# Tuning a nanobody against a LytTR-type domain

Target, an HTH LytTR-type domain-containing protein from an unclassified Flavihumibacter: MVTEELLIRNGKKWVVVPQTQIKYIVSENKLCKVVTATHEYLLSTPLQVLEADLPGHVFIKVHRSCIVAWSSITAITDSAIFIDKLELPVSRKILMDIKNRYQKKYY

Starting nanobody (VHH): QVQLVESGGGLVQAGGSLRLSCTASGRTDGIIQNAWFRQAPGKEREFLATVGVLSGITYYMDSVKGRFTISRDKGKNTVYLQMDSLKPEDTAVYYCTALRFASSMTRYWGQGTQVTVSS

Backbone model:
């Protein structure tokens, strides 16, 4: 599969960030922070623009300030999702939507 | 907006123990995670342990698992790092952090506290 990439200005250079490396994107002090396993990138692009540009089958907006990659969710509780070590509180509606994607696969 | 003050650092002999404390003040509503990092001279900052504010679930890096314990006092906005079986390689400045999630997600850092482990 050809992965789509973001081209992000980072200092004096442009950095290519594959969408498959992105764990989550959050608002931070009127900027967006794109978080991967190895790096964090600050963008002046509004979260709403990123939400519109990113594919919904790969990413889910879980909070007005946060978009997560489906593949980065590692655990779910009654009130939160986990992205590795990050426990992120989410609404009951969002939890139900997330749980419905995994549907009955308990082992 | 969030101030973190560490305490409890100092000099200890190898095999000894220390308990670090970190108290948060300011806009502490919305803190979802506390974590400890350390930085030894000439090395990059190293993540050590985290605790979720909502669940209390903890996670530890292998280098400290079984020796260090992170915990929170729910009533005091205080997080602790109990460090047992200390080794000279644990010598570092230890930093407390809080991750606050509200209209944005921001990690706040304390000033750090020195831990020195002598052989």
């Amino acid at each position: 599969m050809v992965t789509e990439e973001l081209l992000i200005r980072n200092g004096k250079k442009w950095v290519v960030v594959p969408q498959t490396q992105i764990k989550y994107i959050v608002s931070e002090n009127k900027l967006c922070k794109v978080v991967t396993a190895t790096h964090e990138y600050l963008l002046s692009t509004p979260l709403q623009v990123l939400e519109a540009d990113l594919p919904g089958h790969v990413f889910i907006k879980v909070h007005r300030s946060c978009i997560v990659a489906w593949s980065s969710i590692t655990a779910i509780t009654d009130s939160a999702i986990f992205i590795d070590k990050l426990e992120l509180p989410v609404s009951r509606k969002i939890l139900m939507d997330i749980k419905n994607r995994y549907q009955k696969k308990y082992y | 907006q969030v101030q973190l003050v560490e305490s409890g650092g100092g000099l200890v002999q190898a095999g000894g123990s220390l308990r670090l404390s970190c108290t948060a003040s300011g806009r502490t509503d919305g803190i979802i995670q506390n974590a400890w990092f350390r930085q030894a001279p000439g090395k990059e900052r190293e993540f050590l342990a985290t605790v979720g504010v909502l669940s209390g679930i903890t996670y530890y890096m292998d280098s400290v698992k079984g020796r260090f314990t992170i915990s929170r006092d729910k009533g005091k906005n205080t997080v602790y790092l109990q460090m047992d079986s200390l080794k000279p390689e644990d010598t570092a400045v230890y930093y407390c952090t809080a991750l606050r999630f509200a209209s944005s997600m921001t990690r706040y850092w304390g000033q750090g506290t020195q831990v020195t482990v002598s052989s």

The site combines two stretches of the target: one around Lys85 to Pro89, and a neighboring patch formed by Val26 to Asn29 and His63 to Cys66. The nanobody starts with CDR1, CDR2 and framework Phe47 against the first, while CDR3 reaches across both. Numbering is sequential along each chain rather than an antibody scheme, and all mutations are in the nanobody.

Every structure and outcome here comes from a prediction model, with no binding measured.

## Trial 1: Ile57Lys + Leu99Pro

This pair is predicted to diminish binding sharply compared with the starting design. Ile57 in CDR2 originally rests on target Phe82, and Leu99 in CDR3 grazes target Leu86. The variant has no reliable pose, so any explanation is a guess: lysine may suit the aromatic neighbor poorly, or proline may distort the base of CDR3.

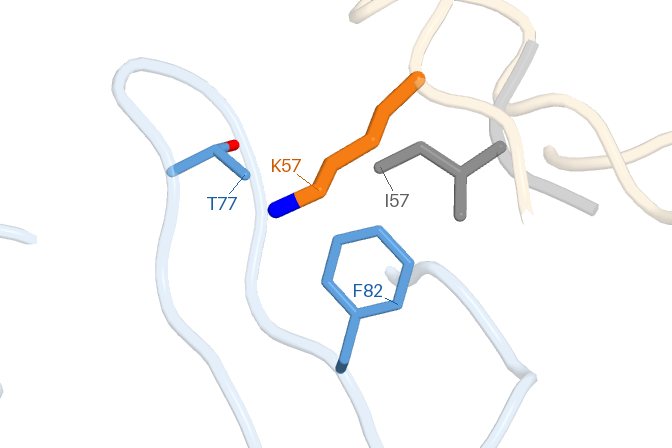
Ile57Lys near target Thr77 and Phe82, with the old side chain gray, the new one orange and target residues blue. Dashes in these pictures mark polar contacts in a single prediction; the discussion ignores those that don't recur across predictions.

## Trial 2: Ala102Gly + Ser103Asp

Together these CDR3 mutations are predicted to boost binding, and they become the running best. Asp103 keeps serine's backbone hydrogen bond to target Ser65 and adds a salt bridge with target Arg64. Gly102 forms its own backbone bond to Ser65, which alanine only brushes. Charge pairing and a more adaptable backbone could both contribute.

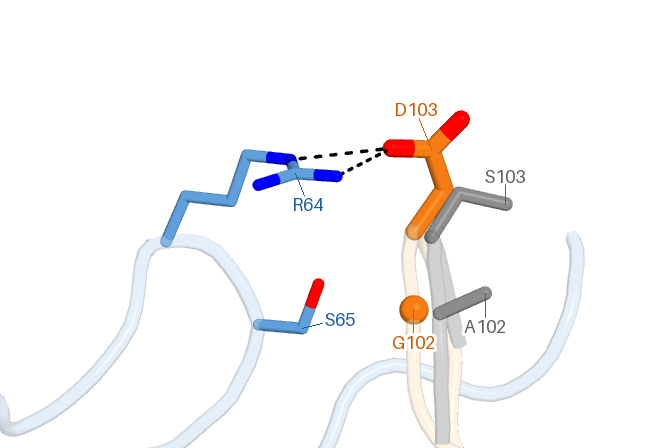
Ser103Asp and Ala102Gly beside target Arg64 and Ser65.

## Trial 3: Phe101Met + Met105Phe

Swapping these CDR3 side chains gives a large predicted boost in binding, and both are carried forward. Met101 retains target His63 and Pro89 but gives up Cys66 and Leu88. Phe105 trades target Leu86 for Leu88, keeping its contact with Val26 and its backbone bond to Ser27.

The loop also adjusts: nanobody Ser104 leaves target Ser27 and Glu28 to bond with the Asn29 backbone, and Asp103 loses its bond to target Ser65. The ring may fit this hydrophobic patch better from position 105, though neither mutation is tested alone.

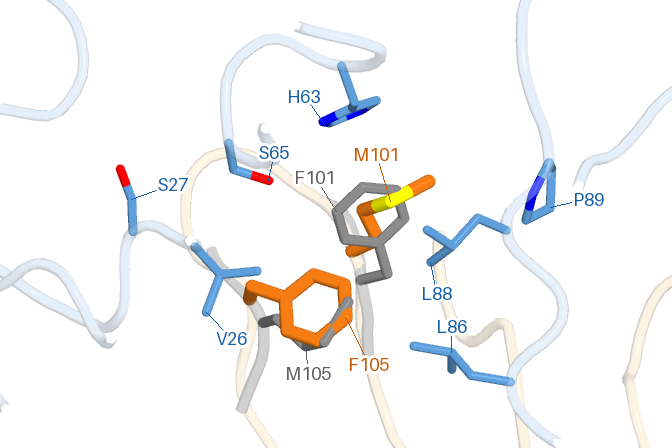
Met105Phe and Phe101Met among target Val26, His63, Leu88 and Pro89.

## Trial 4: Leu54Asp + Ser104Thr

Binding is predicted to diminish greatly. Leu54 in CDR2 lies against target Ser79 and Pro89, whereas aspartate hardly reaches Pro89. Thr104 keeps the bond to the target Asn29 backbone and adds one to Ser27. Lost packing, or a negative charge near target Glu87, may outweigh that gain.

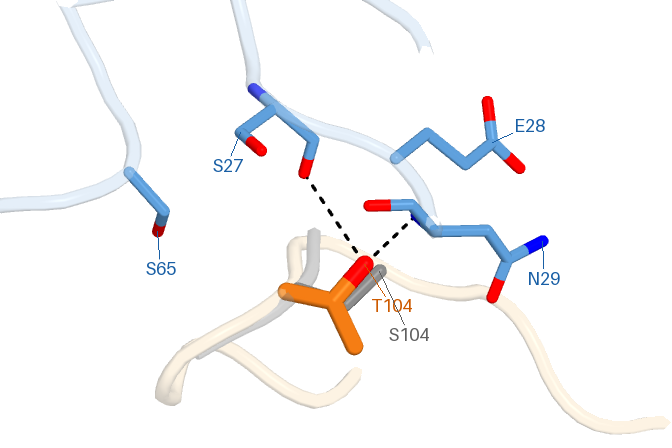
Ser104Thr beside target Ser27, Glu28, Asn29 and Ser65.

## Trial 5: Tyr59Asp + Phe105Leu

These mutations are predicted to diminish binding substantially. Asp59 in CDR2 still touches target Lys85, as tyrosine does, and adds a salt bridge. Leu105 holds target Val26 and Ser27 but loses Leu88. The new charge pair apparently cannot make up for removing two aromatic rings.

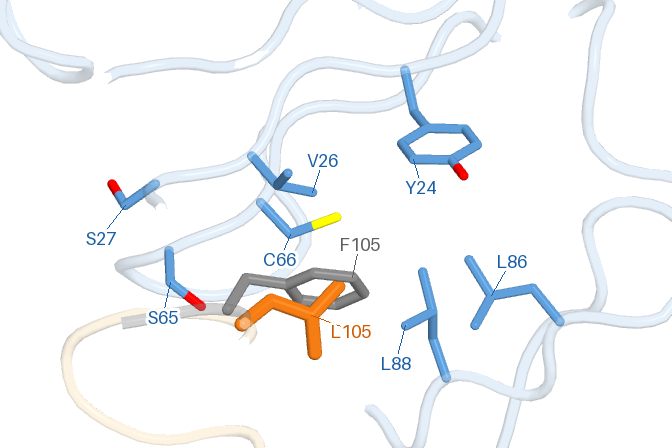
Phe105Leu near target Val26, Ser27, Cys66 and Leu88.

## Trial 6: Gly102Pro + Phe105Leu

The model predicts greatly diminished binding and finds no convincing pose. Proline restricts the backbone and lacks an amide hydrogen, which could disrupt the bond Gly102 makes to target Ser65. Leucine at 105 may again leave target Leu88 uncovered.

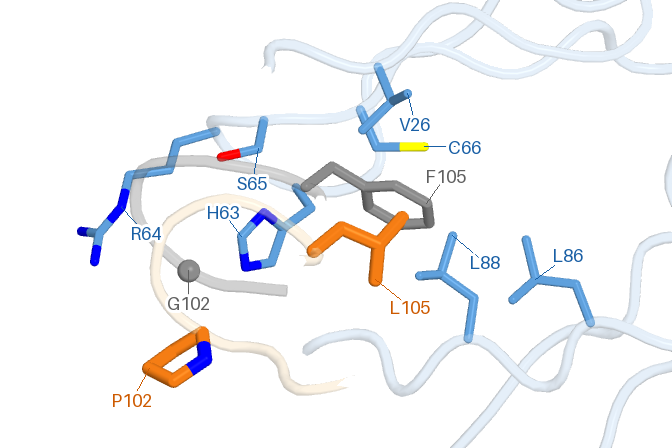
Phe105Leu and Gly102Pro near target Val26, Ser65 and Leu88.

## Trial 7: Val53Ile + Gly102Thr + Phe105Met

This combination is predicted to diminish binding. Position 53 in CDR2 only skims target Glu87 with either side chain, and Thr102 preserves the backbone bond to target Ser65. Met105 loses target Leu88, although nanobody Met101 picks it up. The result fits a preference for phenylalanine at 105 without isolating it.

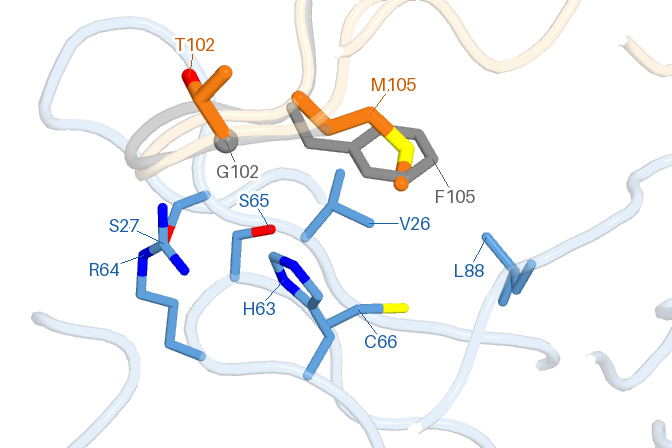
Phe105Met and Gly102Thr near target Val26, Ser27, Ser65 and Leu88.

## Trial 8: Ile32Glu + Leu54Arg + Tyr59Asn

Here the three mutations are predicted to diminish binding. Glu32 in CDR1 and Arg54 both still touch target Pro89, and Asn59 stays on target Lys85. However, position 54 loses target Ser79, and nanobody Met101 shifts from Pro89 to Leu88. Charged groups probably make poorer neighbors for a proline ring than the hydrocarbons they replace.

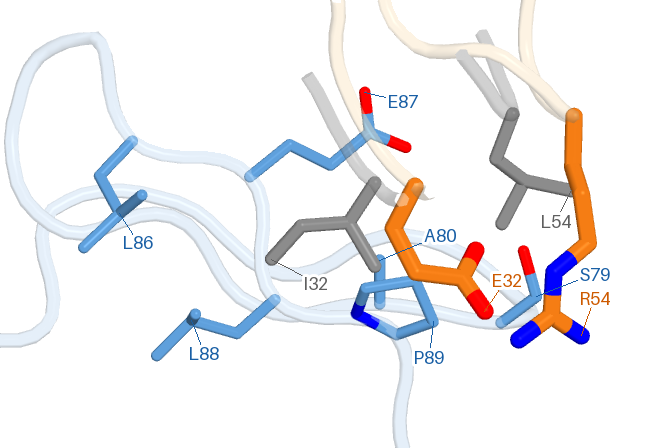
Leu54Arg and Ile32Glu around target Ser79, Glu87 and Pro89.

## Trial 9: Gly52Pro + Thr106Ile + Arg107Glu

A boost in binding is predicted, and all three join the running best. Pro52 in CDR2 packs against target Glu87, and Ile106 in CDR3 against target Glu28, where the old residues make only glancing contact. Position 107 has no lasting contact before or after.

Nanobody Gln33 now touches target Leu86 and bonds to the backbone of Lys85 and Glu87, while Ile57 leaves target Phe82. Proline may hold CDR2 in a shape that lets this edge fit more closely, but the credit belongs to the set.

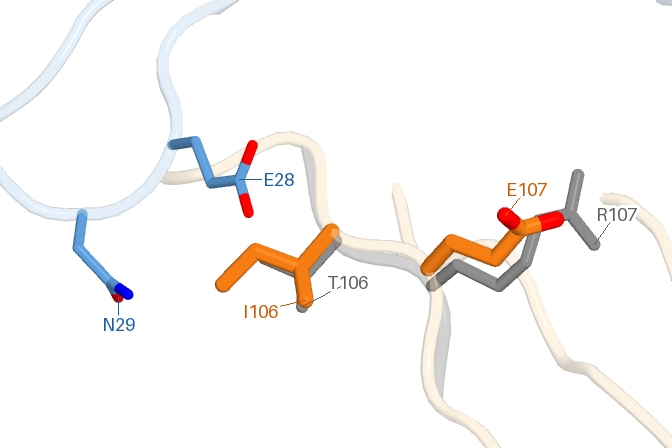
Thr106Ile and Arg107Glu with target Glu28 and Asn29.

## Trial 10: Pro52Ala + Tyr59Thr + Asp103Thr

Predicted binding diminishes steeply. Ala52 and Thr59 keep their respective contacts with target Glu87 and Lys85, but Thr103 merely rests on target Arg64, with no salt bridge. Nanobody Gln33 also loses its hold on target Lys85 to Glu87, although Ile57 returns to Phe82. Either loss could matter.

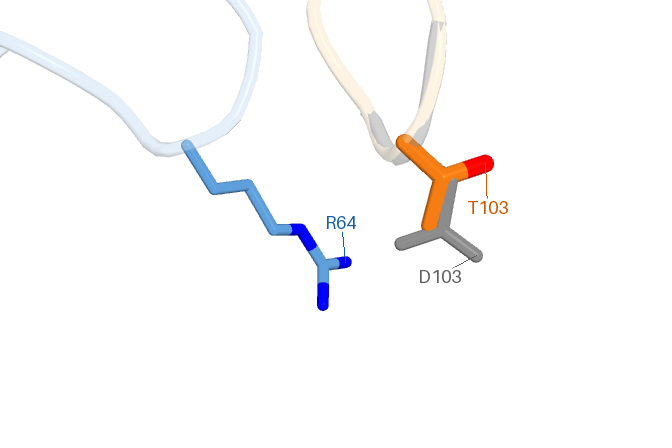
Asp103Thr beside target Arg64.

## Trial 11: Pro52Gln + Ser55Thr + Tyr59Ser

These CDR2 mutations are predicted to diminish binding severely, leaving no dependable pose. In the running best, Pro52 sits against target Glu87, Ser55 hydrogen-bonds to it through both backbone and side chain, and Tyr59 lies on target Lys85. Changing all three may unsettle the loop's fit.

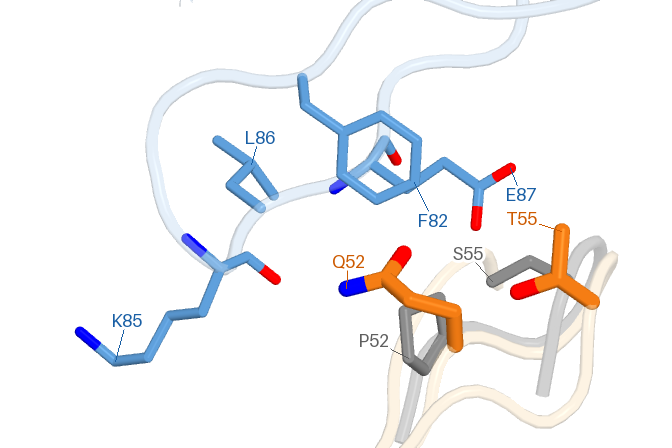
Pro52Gln and Ser55Thr, overlaid on the earlier design's pose, near target Lys85, Leu86 and Glu87.

## Trial 12: Ser55Gly + Gly102Asp + Phe105Tyr

The prediction is much diminished binding, with the pose unresolved. Gly55 has no hydroxyl to offer target Glu87, and Asp102 could crowd target Ser65. Tyr105 brings a polar group to the patch of target Val26, Cys66 and Leu88 that phenylalanine now covers.

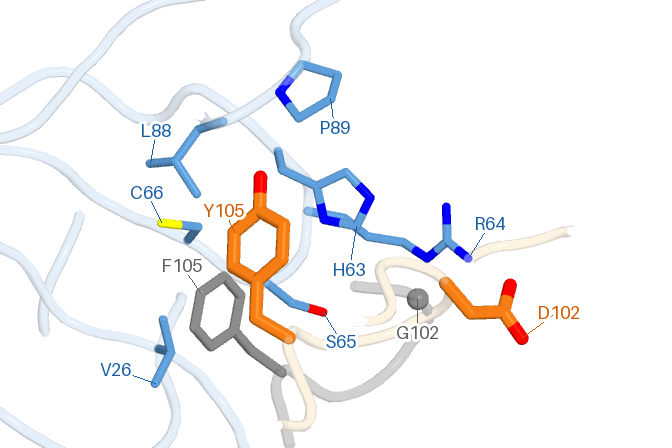
Phe105Tyr and Gly102Asp near target Val26, Ser65, Cys66 and Leu88.

## Trial 13: Ile32Lys + Leu99Asn + Phe105Tyr

This set is predicted to diminish binding heavily, and the model cannot place the nanobody with confidence. Each mutation adds polarity beside a nonpolar part of the target: position 32 by Pro89, 99 by Leu86, and 105 by Val26 and Leu88. The cost of burying those groups is a plausible cause.

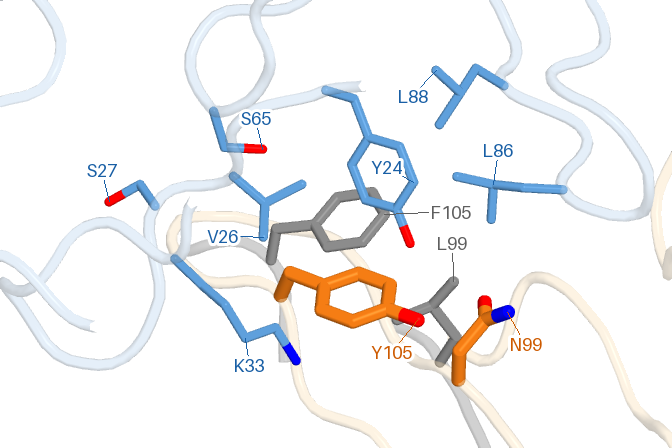
Phe105Tyr and Leu99Asn near target Val26, Leu86 and Leu88.

## Trial 14: Ile32Val + Leu99Val + Asp103Tyr

A large drop in binding is predicted, without a trustworthy pose. The valines shorten the side chains facing target Pro89 and Leu86, and tyrosine cannot replace aspartate's salt bridge with target Arg64. As in trial 10, removing that charge coincides with a large loss, though other mutations accompany it both times.

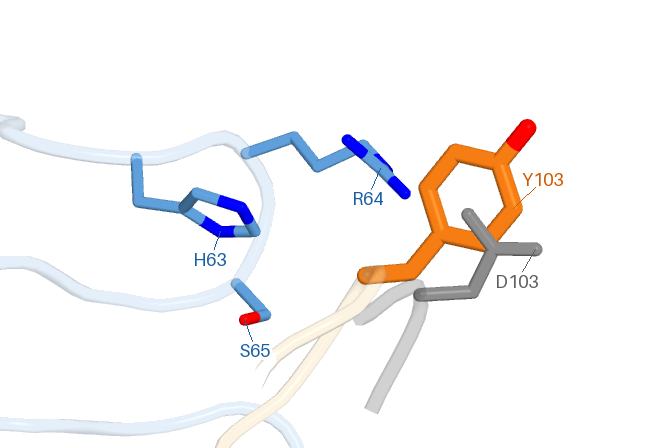
Asp103Tyr, overlaid on the earlier design's pose, near target His63, Arg64 and Ser65.

## Trial 15: Tyr59Asp + Ser104Gly

These two are predicted to diminish binding. Asp59 again forms a salt bridge with target Lys85, but Gly104 drops serine's hydrogen bond to the target Asn29 backbone. Nanobody Gln33 loses its contacts with target Lys85 to Glu87 as well. The lost hydrogen bonds may count for more than the added charge pair.

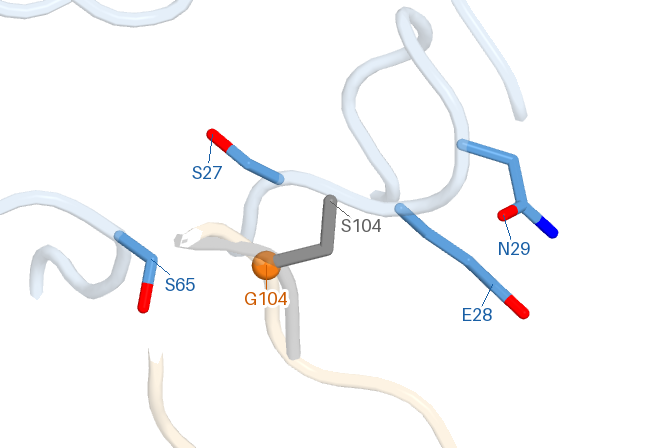
Ser104Gly near target Ser27, Glu28, Asn29 and Ser65.

## Trial 16: Ser55Gln + Phe105His

The pair is predicted to diminish binding drastically, and no clear pose emerges. Glutamine may be too long to reproduce serine's bonds with target Glu87. Histidine keeps a ring at 105, but a smaller, more polar one that probably suits target Val26, Cys66 and Leu88 less well.

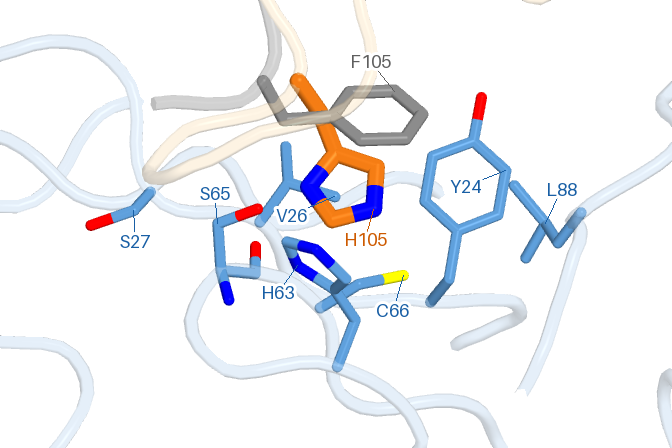
Phe105His, overlaid on the earlier design's pose, near target Val26, Cys66 and Leu88.

## The overall best design

The best design comes from trial 9 and carries Gly52Pro + Phe101Met + Ala102Gly + Ser103Asp + Met105Phe + Thr106Ile + Arg107Glu. It has a confidently modelled interface and a large predicted boost in binding over the start.

Final nanobody: QVQLVESGGGLVQAGGSLRLSCTASGRTDGIIQNAWFRQAPGKEREFLATVPVLSGITYYMDSVKGRFTISRDKGKNTVYLQMDSLKPEDTAVYYCTALRMGDSFIEYWGQGTQVTVSS

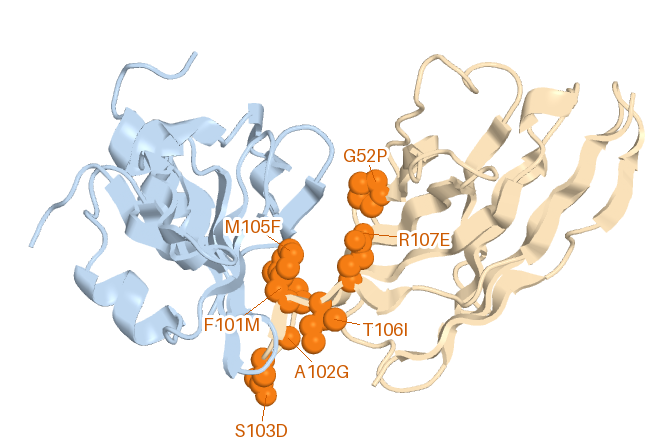
The whole final complex, with the target pale blue, the nanobody pale orange and the side chains that differ from the start as orange spheres.

## What this target wants from a binder

In CDR3, the predictions favor phenylalanine at 105 over target Val26, Cys66 and Leu88, paired with methionine at 101 against His63 and Pro89. Around that core they favor Gly102 bonding to target Ser65, an acidic residue at 103 for target Arg64, Ser104 bonding to the target Asn29 backbone, and Ile106 against target Glu28.

Along the other stretch, they favor hydrophobic Ile32 and Leu54 on target Pro89, Gln33 bonding to the target backbone, Pro52 and the small hydroxyl of Ser55 at target Glu87, and Tyr59 with Phe47 on target Lys85.

The predictions disfavor charges beside target Pro89, polar or nonaromatic replacements for Phe105, and trading Tyr59 for a salt bridge. Designs that replace Ser55, Leu99 or Gly102 also fare worse. Because every trial combines mutations, these preferences remain inferences from the overall pattern.